The starting design is a 69-residue minibinder against a DUF664 domain-containing protein from Bacillaceae.

Target: MNMYCQSAFHQLEVVIASLSEIIGQLTEEDMQLRPTRGKYSIGELLAHIATIPAADGYITEGASKEKMERFYETVNMKSKDEILDHLFHNFAQLKAQFEYYTEEELQEETTSWWDVRYTRYEWLVQIVAHMYHHRGQLQAMLVHSYNKDLEVLLFE

Starting binder: RDRDAELRELLSVAFGWSPEDAEEFLELAKRSGPDEEARREFLSRFARRVPGISERFLEALFDFVLRSQ

Structure prediction before any mutation:
């Protein structure tokens, strides 16, 4: 894996480790908390976050809308342990996927089903951003809606 | 459901660790008591053997494995 991808995966390790630590400090009751009606609960957001390395890995390969719909229909995570299991497994699969790309393949563009065209390098950068975006969302929900200022280091 | 088999698959197949490294990691989680110093020393040594994974990530993974047993 080239040095650029290694750095991106290091940042994914940071976000995933911190998410794991956050989840470890939540109860199963906390997972049901919903700050805004019609929006994610804590548990629903965490389940979504755990899908990202798999879902965005498929997008990096040019997955169709139909493939993504079928993928999301099969997702069923309810407990903390199920979420963590998917989070670690999906990270490992994404890392293996990027280990197989040649430099030439990393520079190739793939187009998402909503017509965004990035190199595979840029898709990886967006996966990092996507994970951090939702960690920020989660932190804001916990701190500002529920006064749960957990002792978790968000960066190194 | 054989939870040990699931955890071995995660470590050896998904993460690509050798069977020996995966088993050693799993064995420490089974035997782990309150001794934080021994745990830290193990994870520090283990991080040097499994390249491309940070010590903090290994600790998070270890906590998950420990909790899953």
């Amino acid at each position: 894996m080239n040095m650029y991808c290694q750095s991106a995966f290091h940042q994914l390790e940071v976000v995933i480790a911190s998410l794991s630590e956050i989840i470890g400090q939540l109860t199963e009751e906390d997972m049901q908390l919903r700050p805004t009606r019609g929006k994610y609960s804590i548990g629903e957001l965490l389940a979504h976050i755990a899908t990202i390395p798999a879902a965005d890995g498929y997008i990096t390969e040019g997955a169709s809308k139909e493939k993504m719909e079928r993928f999301y229909e099969t997702v069923n995570m309810k407990s903390k342990d199920e979420i963590l299991d998917h989070l670690f497994h999906n990270f490992a699969q994404l890392k293996a996927q990027f280990e197989y790309y040649t430099e030439e393949e990393l520079q190739e563009e793939t187009t998402s089903w909503w017509d965004v065209r990035y190199t595979r390098y840029e898709w990886l950068v967006q996966i990092v951003a996507h994970m951090y975006h939702h960690r920020g969302q989660l932190q804001a929900m916990l701190v500002h809606s529920y006064n749960k200022d957990l002792e978790v280091l968000l960066f190194e | 459901r054989d939870r040990d088999a699931e955890l071995r698959e995660l470590l050896s197949v998904a993460f690509g660790w050798s069977p020996e490294d995966a088993e050693e990691f799993l064995e420490l989680a089974k035997r782990s008591g309150p001794d934080e110093e021994a745990r830290r020393e193990f994870l520090s040594r283990f991080a040097r053997r499994v390249p491309g994974i940070s010590e903090r990530f290994l600790e998070a993974l270890f906590d998950f494995v420990l909790r899953s047993q």

The binder rests on the target mainly through helices 1 and 4. Its F15, F57, L61 and F64 gather around the target's F88, while its S54 hydrogen-bonds to the target's E13 and its R56 forms a salt bridge with the target's E21. All structures here, and all gains, losses and ties, are computed rather than measured. Each step mutates the template, meaning the best design so far, and is compared with it.

Step 1 makes A14S, G52I and F64K. A14 grazes the target's H89 and A92, the G52 backbone hydrogen-bonds to its K95, and F64 lies against its L84, D85 and F88. What verdict would you give these mutations?

Result: Unfavourable; predicted binding falls sharply. K64 forms a salt bridge with the target's D85 but leaves L84, and I52 loses the backbone bond. The new charge pair probably cannot repay those losses.

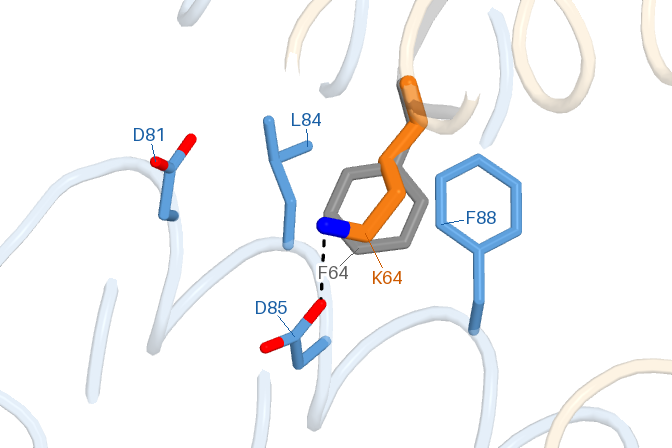
F64K beside the target's L84, D85 and F88, with the old side chain gray, the new one orange and target residues blue. Each close-up shows one of several predicted models, with close polar atoms joined by dashes; the discussion ignores those that don't recur across predictions.

Step 2 makes I53K, R56E and F64Y. I53 brushes the target's E13 and K95, R56 pairs with its E21 and bonds to its L153 backbone, and F64 covers its L84, D85 and F88. Is this variant better or worse than the template?

Result: Far worse in predicted binding, with no reliable pose. A plausible cause is that E56 puts a negative charge beside the target's E21, though the other mutations may contribute.

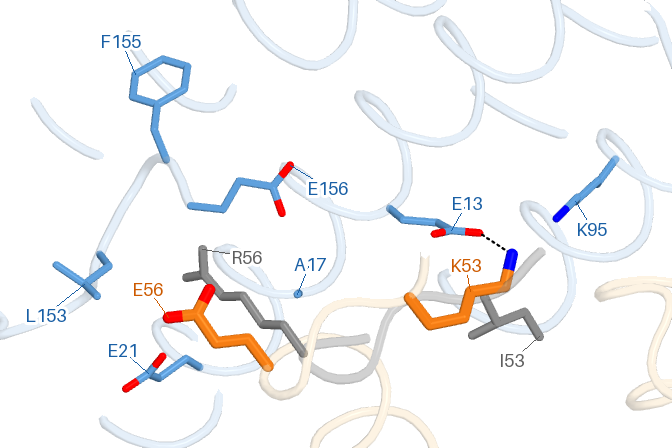
R56E and I53K with the target's E13, E21, K95 and L153.

Step 3 makes E6R, L10V and F15Y in helix 1. E6 has no lasting contact, L10 touches the target's H89, and F15 sits against its F88, F91 and A92. Would these mutations help or hurt?

Result: Help; predicted binding improves, and this becomes the template. R6 forms a salt bridge with the target's D85, hydrogen-bonds to that residue's backbone and to H89, and lies against F88. V10 also meets the target's F88, while Y15 bonds to its E13 and keeps F91. The binder's R3 and E9 now reach the target's D81 and H89, respectively, although the binder's G52 and R67 lose their contacts. The new polar network probably outweighs those losses, but no single mutation can take the credit.

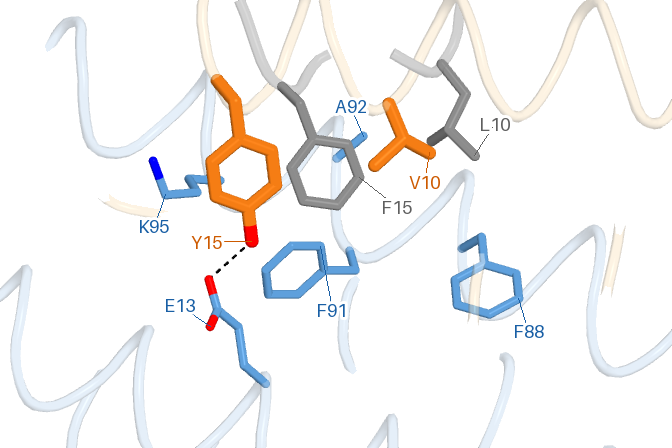
F15Y and L10V with the target's E13, F88, F91 and A92.

Step 4 makes R3L, E9M and Y15E. R3 pairs with the target's D81, E9 hydrogen-bonds to its H89, and Y15 touches its E13, F91 and K95. Is binding increased, decreased or unchanged?

Result: Greatly decreased in the prediction, which finds no dependable pose. Leucine and methionine cannot supply the old polar bonds, and E15 probably brings like charge toward the target's E13.

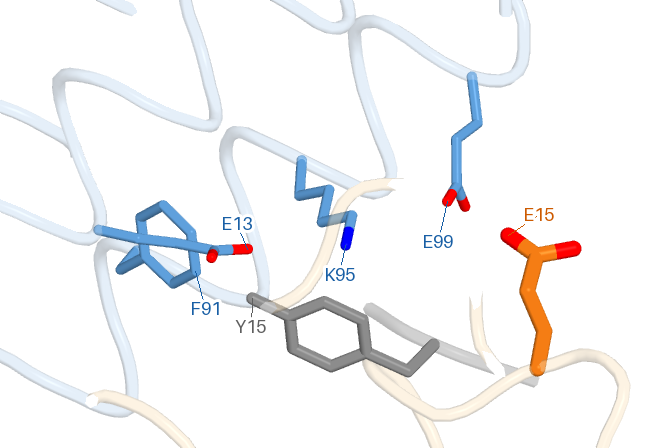
Y15E with the target's E13, F91 and K95.

Step 5 makes R3Q, W17I and L28A. R3 has its salt bridge to the target's D81, while W17, in a loop, and L28, in helix 2, make no steady contact. What is your verdict?

Result: Favourable; predicted binding goes up, and all three mutations enter the template. Q3 only skims the target's D81, which the binder's F64 now touches, and I17 and A28 stay off the interface. The contacts do not explain the gain, but the salt bridge appears dispensable.

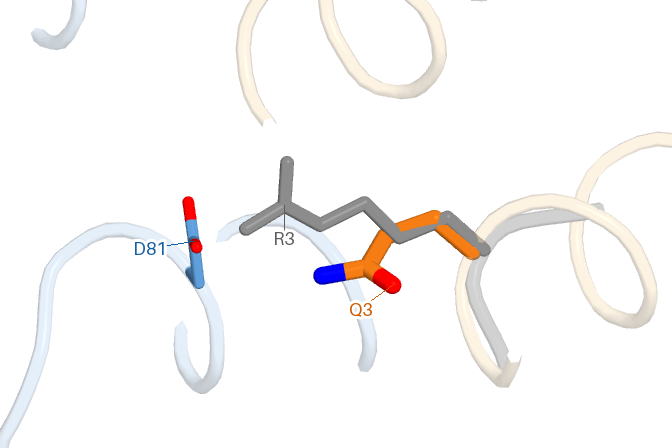
R3Q beside the target's D81.

Step 6 makes Y15L, R56Q and F57Y. Y15 engages the target's E13 and F91, R56 its A17, S18, E21 and the L153 and F155 backbone, and F57 its E13, I16, F88 and F91. Does this variant bind better or worse?

Result: Worse; modelled binding drops steeply. Y57 keeps the same neighbours, but L15 loses contact and Q56 touches only the target's E156. The binder's R6 also loses its hydrogen bonds to the target's D85 backbone and H89. Losing the tyrosine hydroxyl at 15 and the charge at 56 likely matters.

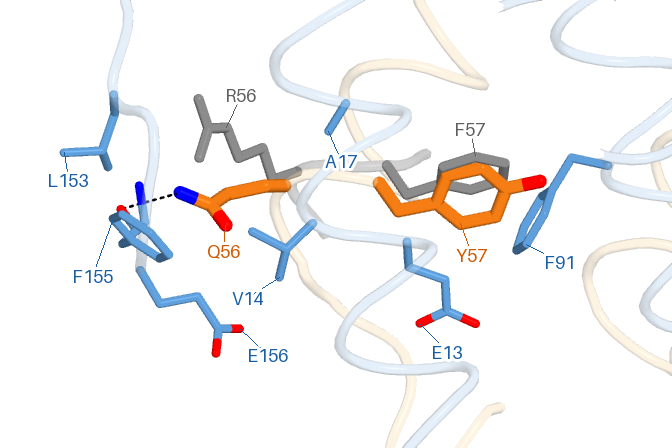
R56Q and F57Y with the target's E13, A17, F91 and L153.

Step 7 makes V10S, S54A and F64A. V10 rests on the target's F88, S54 bonds to its E13 through backbone and side chain, and F64 spans its D81, L84, D85 and F88. Help or hurt?

Result: Hurt, and badly, by the prediction. S10 and A64 hardly reach the target, A54 keeps only the backbone bond, and the binder's R6 again loses its hydrogen bonds. The smaller side chains probably leave the target's F88 poorly covered.

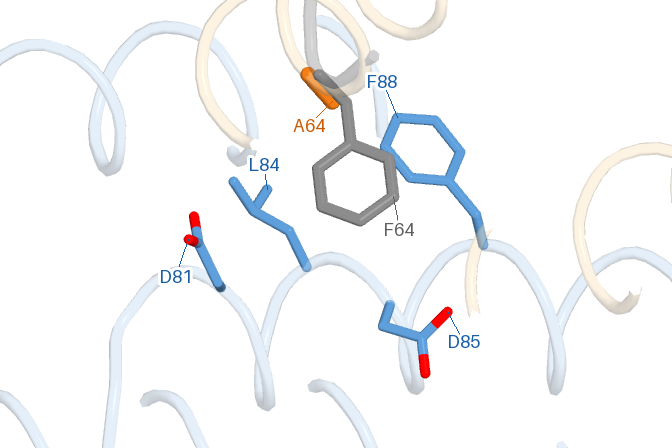
F64A with the target's D81, L84, D85 and F88.

Step 8 makes E9L, L61M and S68A. E9 bonds to the target's H89, L61 leans on its F88, and S68 just reaches its D81. How would you classify the effect on binding?

Result: Decreased, by a wide computed margin. M61 and A68 keep similar contacts, but L9 merely grazes the target's H89 and Q93. The missing hydrogen bond is the likeliest cause, although methionine may also fit less well.

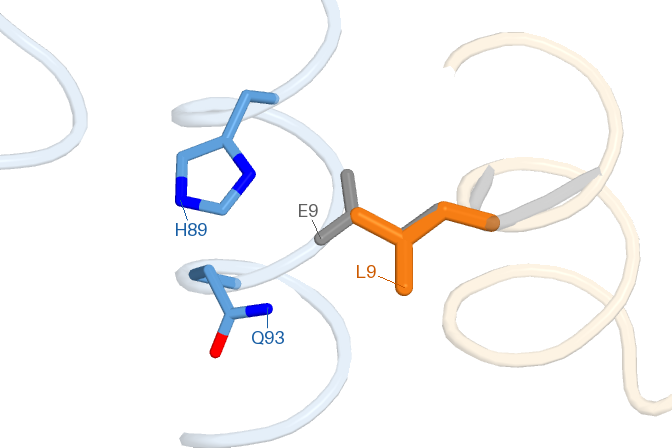
E9L with the target's H89 and Q93.

Step 9 makes E9N, V10F and L61R. E9 holds the target's H89, and V10 and L61 both touch its F88. Favourable, unfavourable or neutral?

Result: Strongly unfavourable for predicted binding. F10 spreads across the target's F88, F91 and A92, and R61 still meets F88, but N9 loses contact and the binder's R6 loses its hydrogen bonds. A bulky ring may displace helix 1, and arginine probably suits this nonpolar patch poorly.

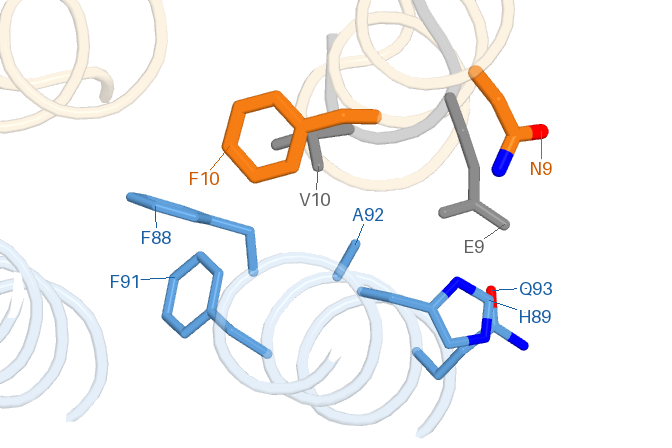
V10F and E9N with the target's F88, H89, F91 and A92.

Step 10 makes V10L, A60S and F64M. V10 touches the target's F88, A60 its A17, and F64 its D81, L84, D85 and F88. Would you expect better or worse binding?

Result: Worse; predicted binding drops a long way. L10 adds the target's A92, S60 trades A17 for F88, and M64 retains only F88. The binder's R6 hydrogen bonds also disappear. A flexible methionine seems unable to replace the broad face of phenylalanine.

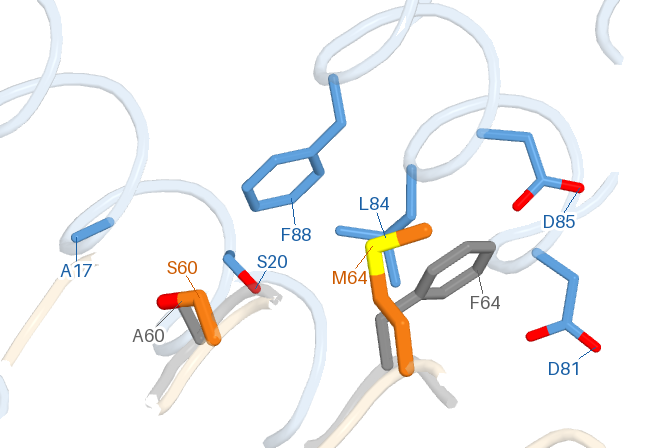
F64M and A60S with the target's A17, L84, D85 and F88.

Step 11 makes R6E, V10F and L66A. R6 engages the target's D85, F88 and H89, V10 sits on its F88, and L66 has no regular contact. Would these help or hurt the interaction?

Result: Hurt; the computed loss is large. E6 only brushes the target's H89, and F10 shifts to its F91 and A92. The binder's E9 and V13 lose their contacts too. Reversing the charge near the target's D85 and enlarging position 10 probably unseat helix 1 together.

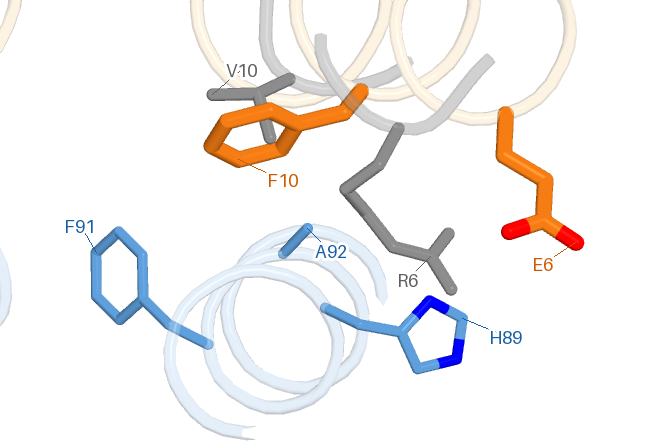
R6E and V10F with the target's H89, F91 and A92.

Step 12 makes L7V, A29V and E59R, in helices 1, 2 and 4. None of the old residues contacts the target steadily. Increased, decreased or unchanged?

Result: Increased, as predicted binding goes, and this becomes the template. The new side chains also stay off the target. The binder's V10, Y15 and A60 gain packing against the target's A92, E13 and F88, respectively, while the binder's F64 leaves D81. The effect may be indirect, through how the helices settle.

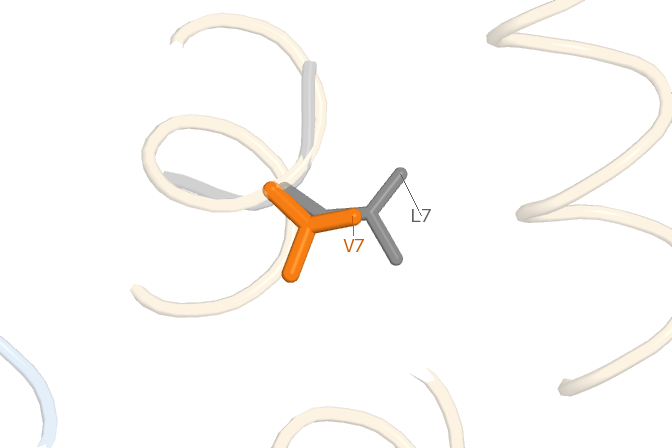
L7V, with no target residue near enough to draw.

Step 13 makes R1M, D2S and K30R. R1 and D2, at the start of the chain, and K30, in helix 2, have no stable target contact. What verdict fits?

Result: Neutral; predicted binding is about flat, and the template stays. M1 skims the target's D85, and the binder's R6, Y15 and R56 lose some secondary contacts, apparently at little cost.

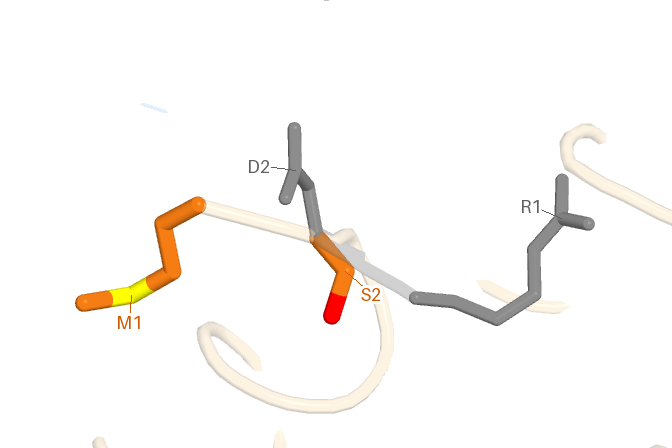
R1M and D2S, with no target residue near enough to draw.

Step 14 makes D2S and D4A in helix 1 and A38R in helix 3, all at positions without lasting target contact. Better or worse than the template?

Result: Neither; modelled binding is about the same, so the template is kept. The new residues make no steady contacts, which probably explains why the added positive net charge does little.

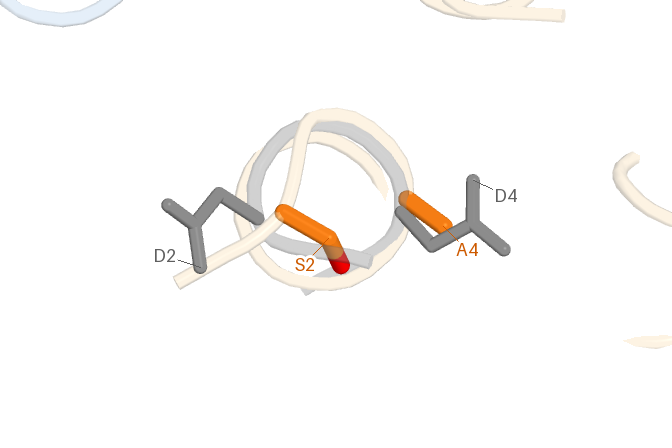
D2S and D4A, with no target residue near enough to draw.

Step 15 makes D4A, E23D and E37R, in helices 1, 2 and 3. None of these acidic residues engages the target. Do the mutations help or hurt?

Result: Neither, really, in the prediction, and the template stands. The replacements also stay clear of the target. The binder's R6, E9 and R56 shed some contacts, but their salt bridges and side-chain bonds to the target's H89 persist, which may be enough.

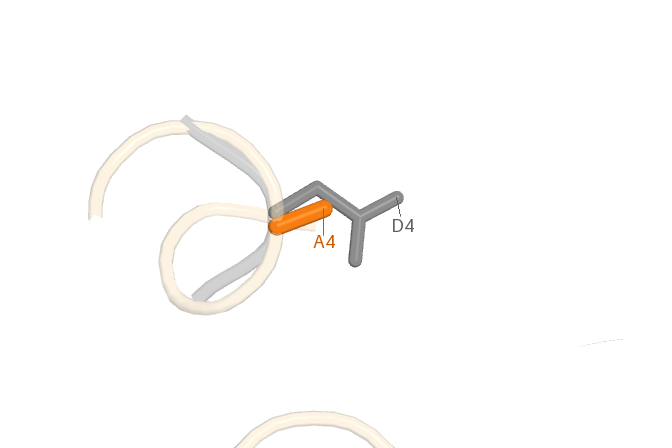
D4A, with no target residue near enough to draw.

Step 16 makes E9D, F57L and L61F. E9 bonds to the target's H89, F57 lies against its E13, I16, F88 and F91, and L61 touches its F88. Is binding increased, decreased or unchanged?

Result: Decreased, according to the prediction. D9 loses the bond, L57 exchanges the target's F88 for A17, and F61 stays on F88. The binder's R6 loses its hydrogen bonds. Aspartate keeps the charge but may be too short, and moving the ring from 57 to 61 evidently does not compensate.

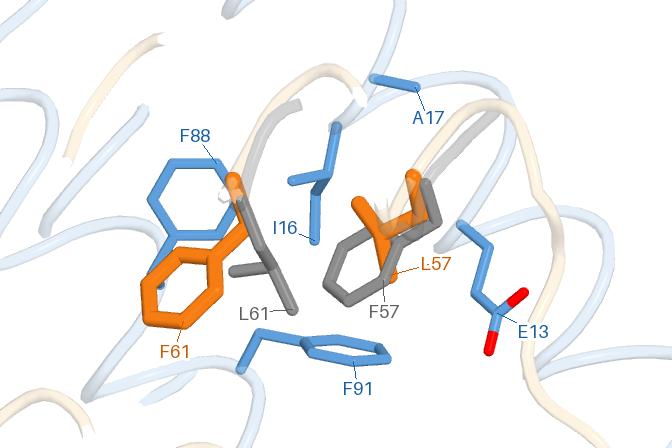
F57L and L61F with the target's I16, A17, F88 and F91.

Step 17 makes A14E, Y15F and L61K. A14 nestles against the target's A92 and K95, with a backbone bond to K95. Y15 engages the target's E13 and F91, and L61 its F88. What is your verdict?

Result: Very unfavourable; predicted binding falls and no trustworthy pose emerges. Phenylalanine at 15 was compatible with the starting pose, so the charges introduced at snug positions 14 and 61 are the stronger suspects.

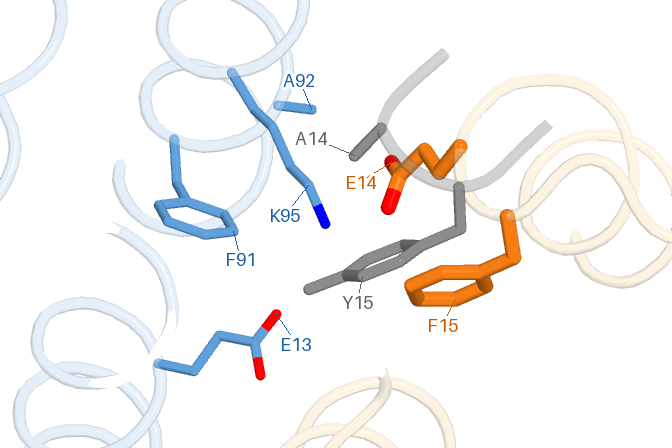
A14E and Y15F with the target's E13, F91, A92 and K95.

The best design overall comes from step 12 and carries R3Q, E6R, L7V, L10V, F15Y, W17I, L28A, A29V and E59R. Its predicted binding is far better than the start's, and its interface is modelled with confidence.

Final binder: RDQDARVREVLSVAYGISPEDAEEFLEAVKRSGPDEEARREFLSRFARRVPGISERFLRALFDFVLRSQ

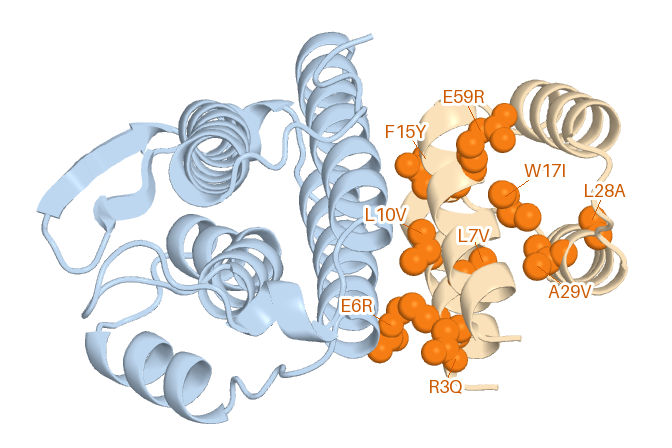
The whole final complex, with the target pale blue, the binder pale orange and side chains that differ from the start as orange spheres.

The predictions favour a nonpolar cluster around the target's F88, built from the binder's V10, F57, A60, L61 and F64, with the small V13 and A14 against the target's A92. Around it they favour polar side chains with the right reach: on the binder, R6 for the target's D85 and H89, E9 for its H89, Y15 and S54 for its E13, and R56 for its E21 and nearby loop backbone.

They disfavour acids at binder positions 6, 15 and 56, charges at 14, 61 and 64, a bulky ring at 10, and replacing E9 or F64 even with similar residues. Surface changes away from the interface are largely tolerated. Because every step combines mutations, these preferences for individual positions remain inferences.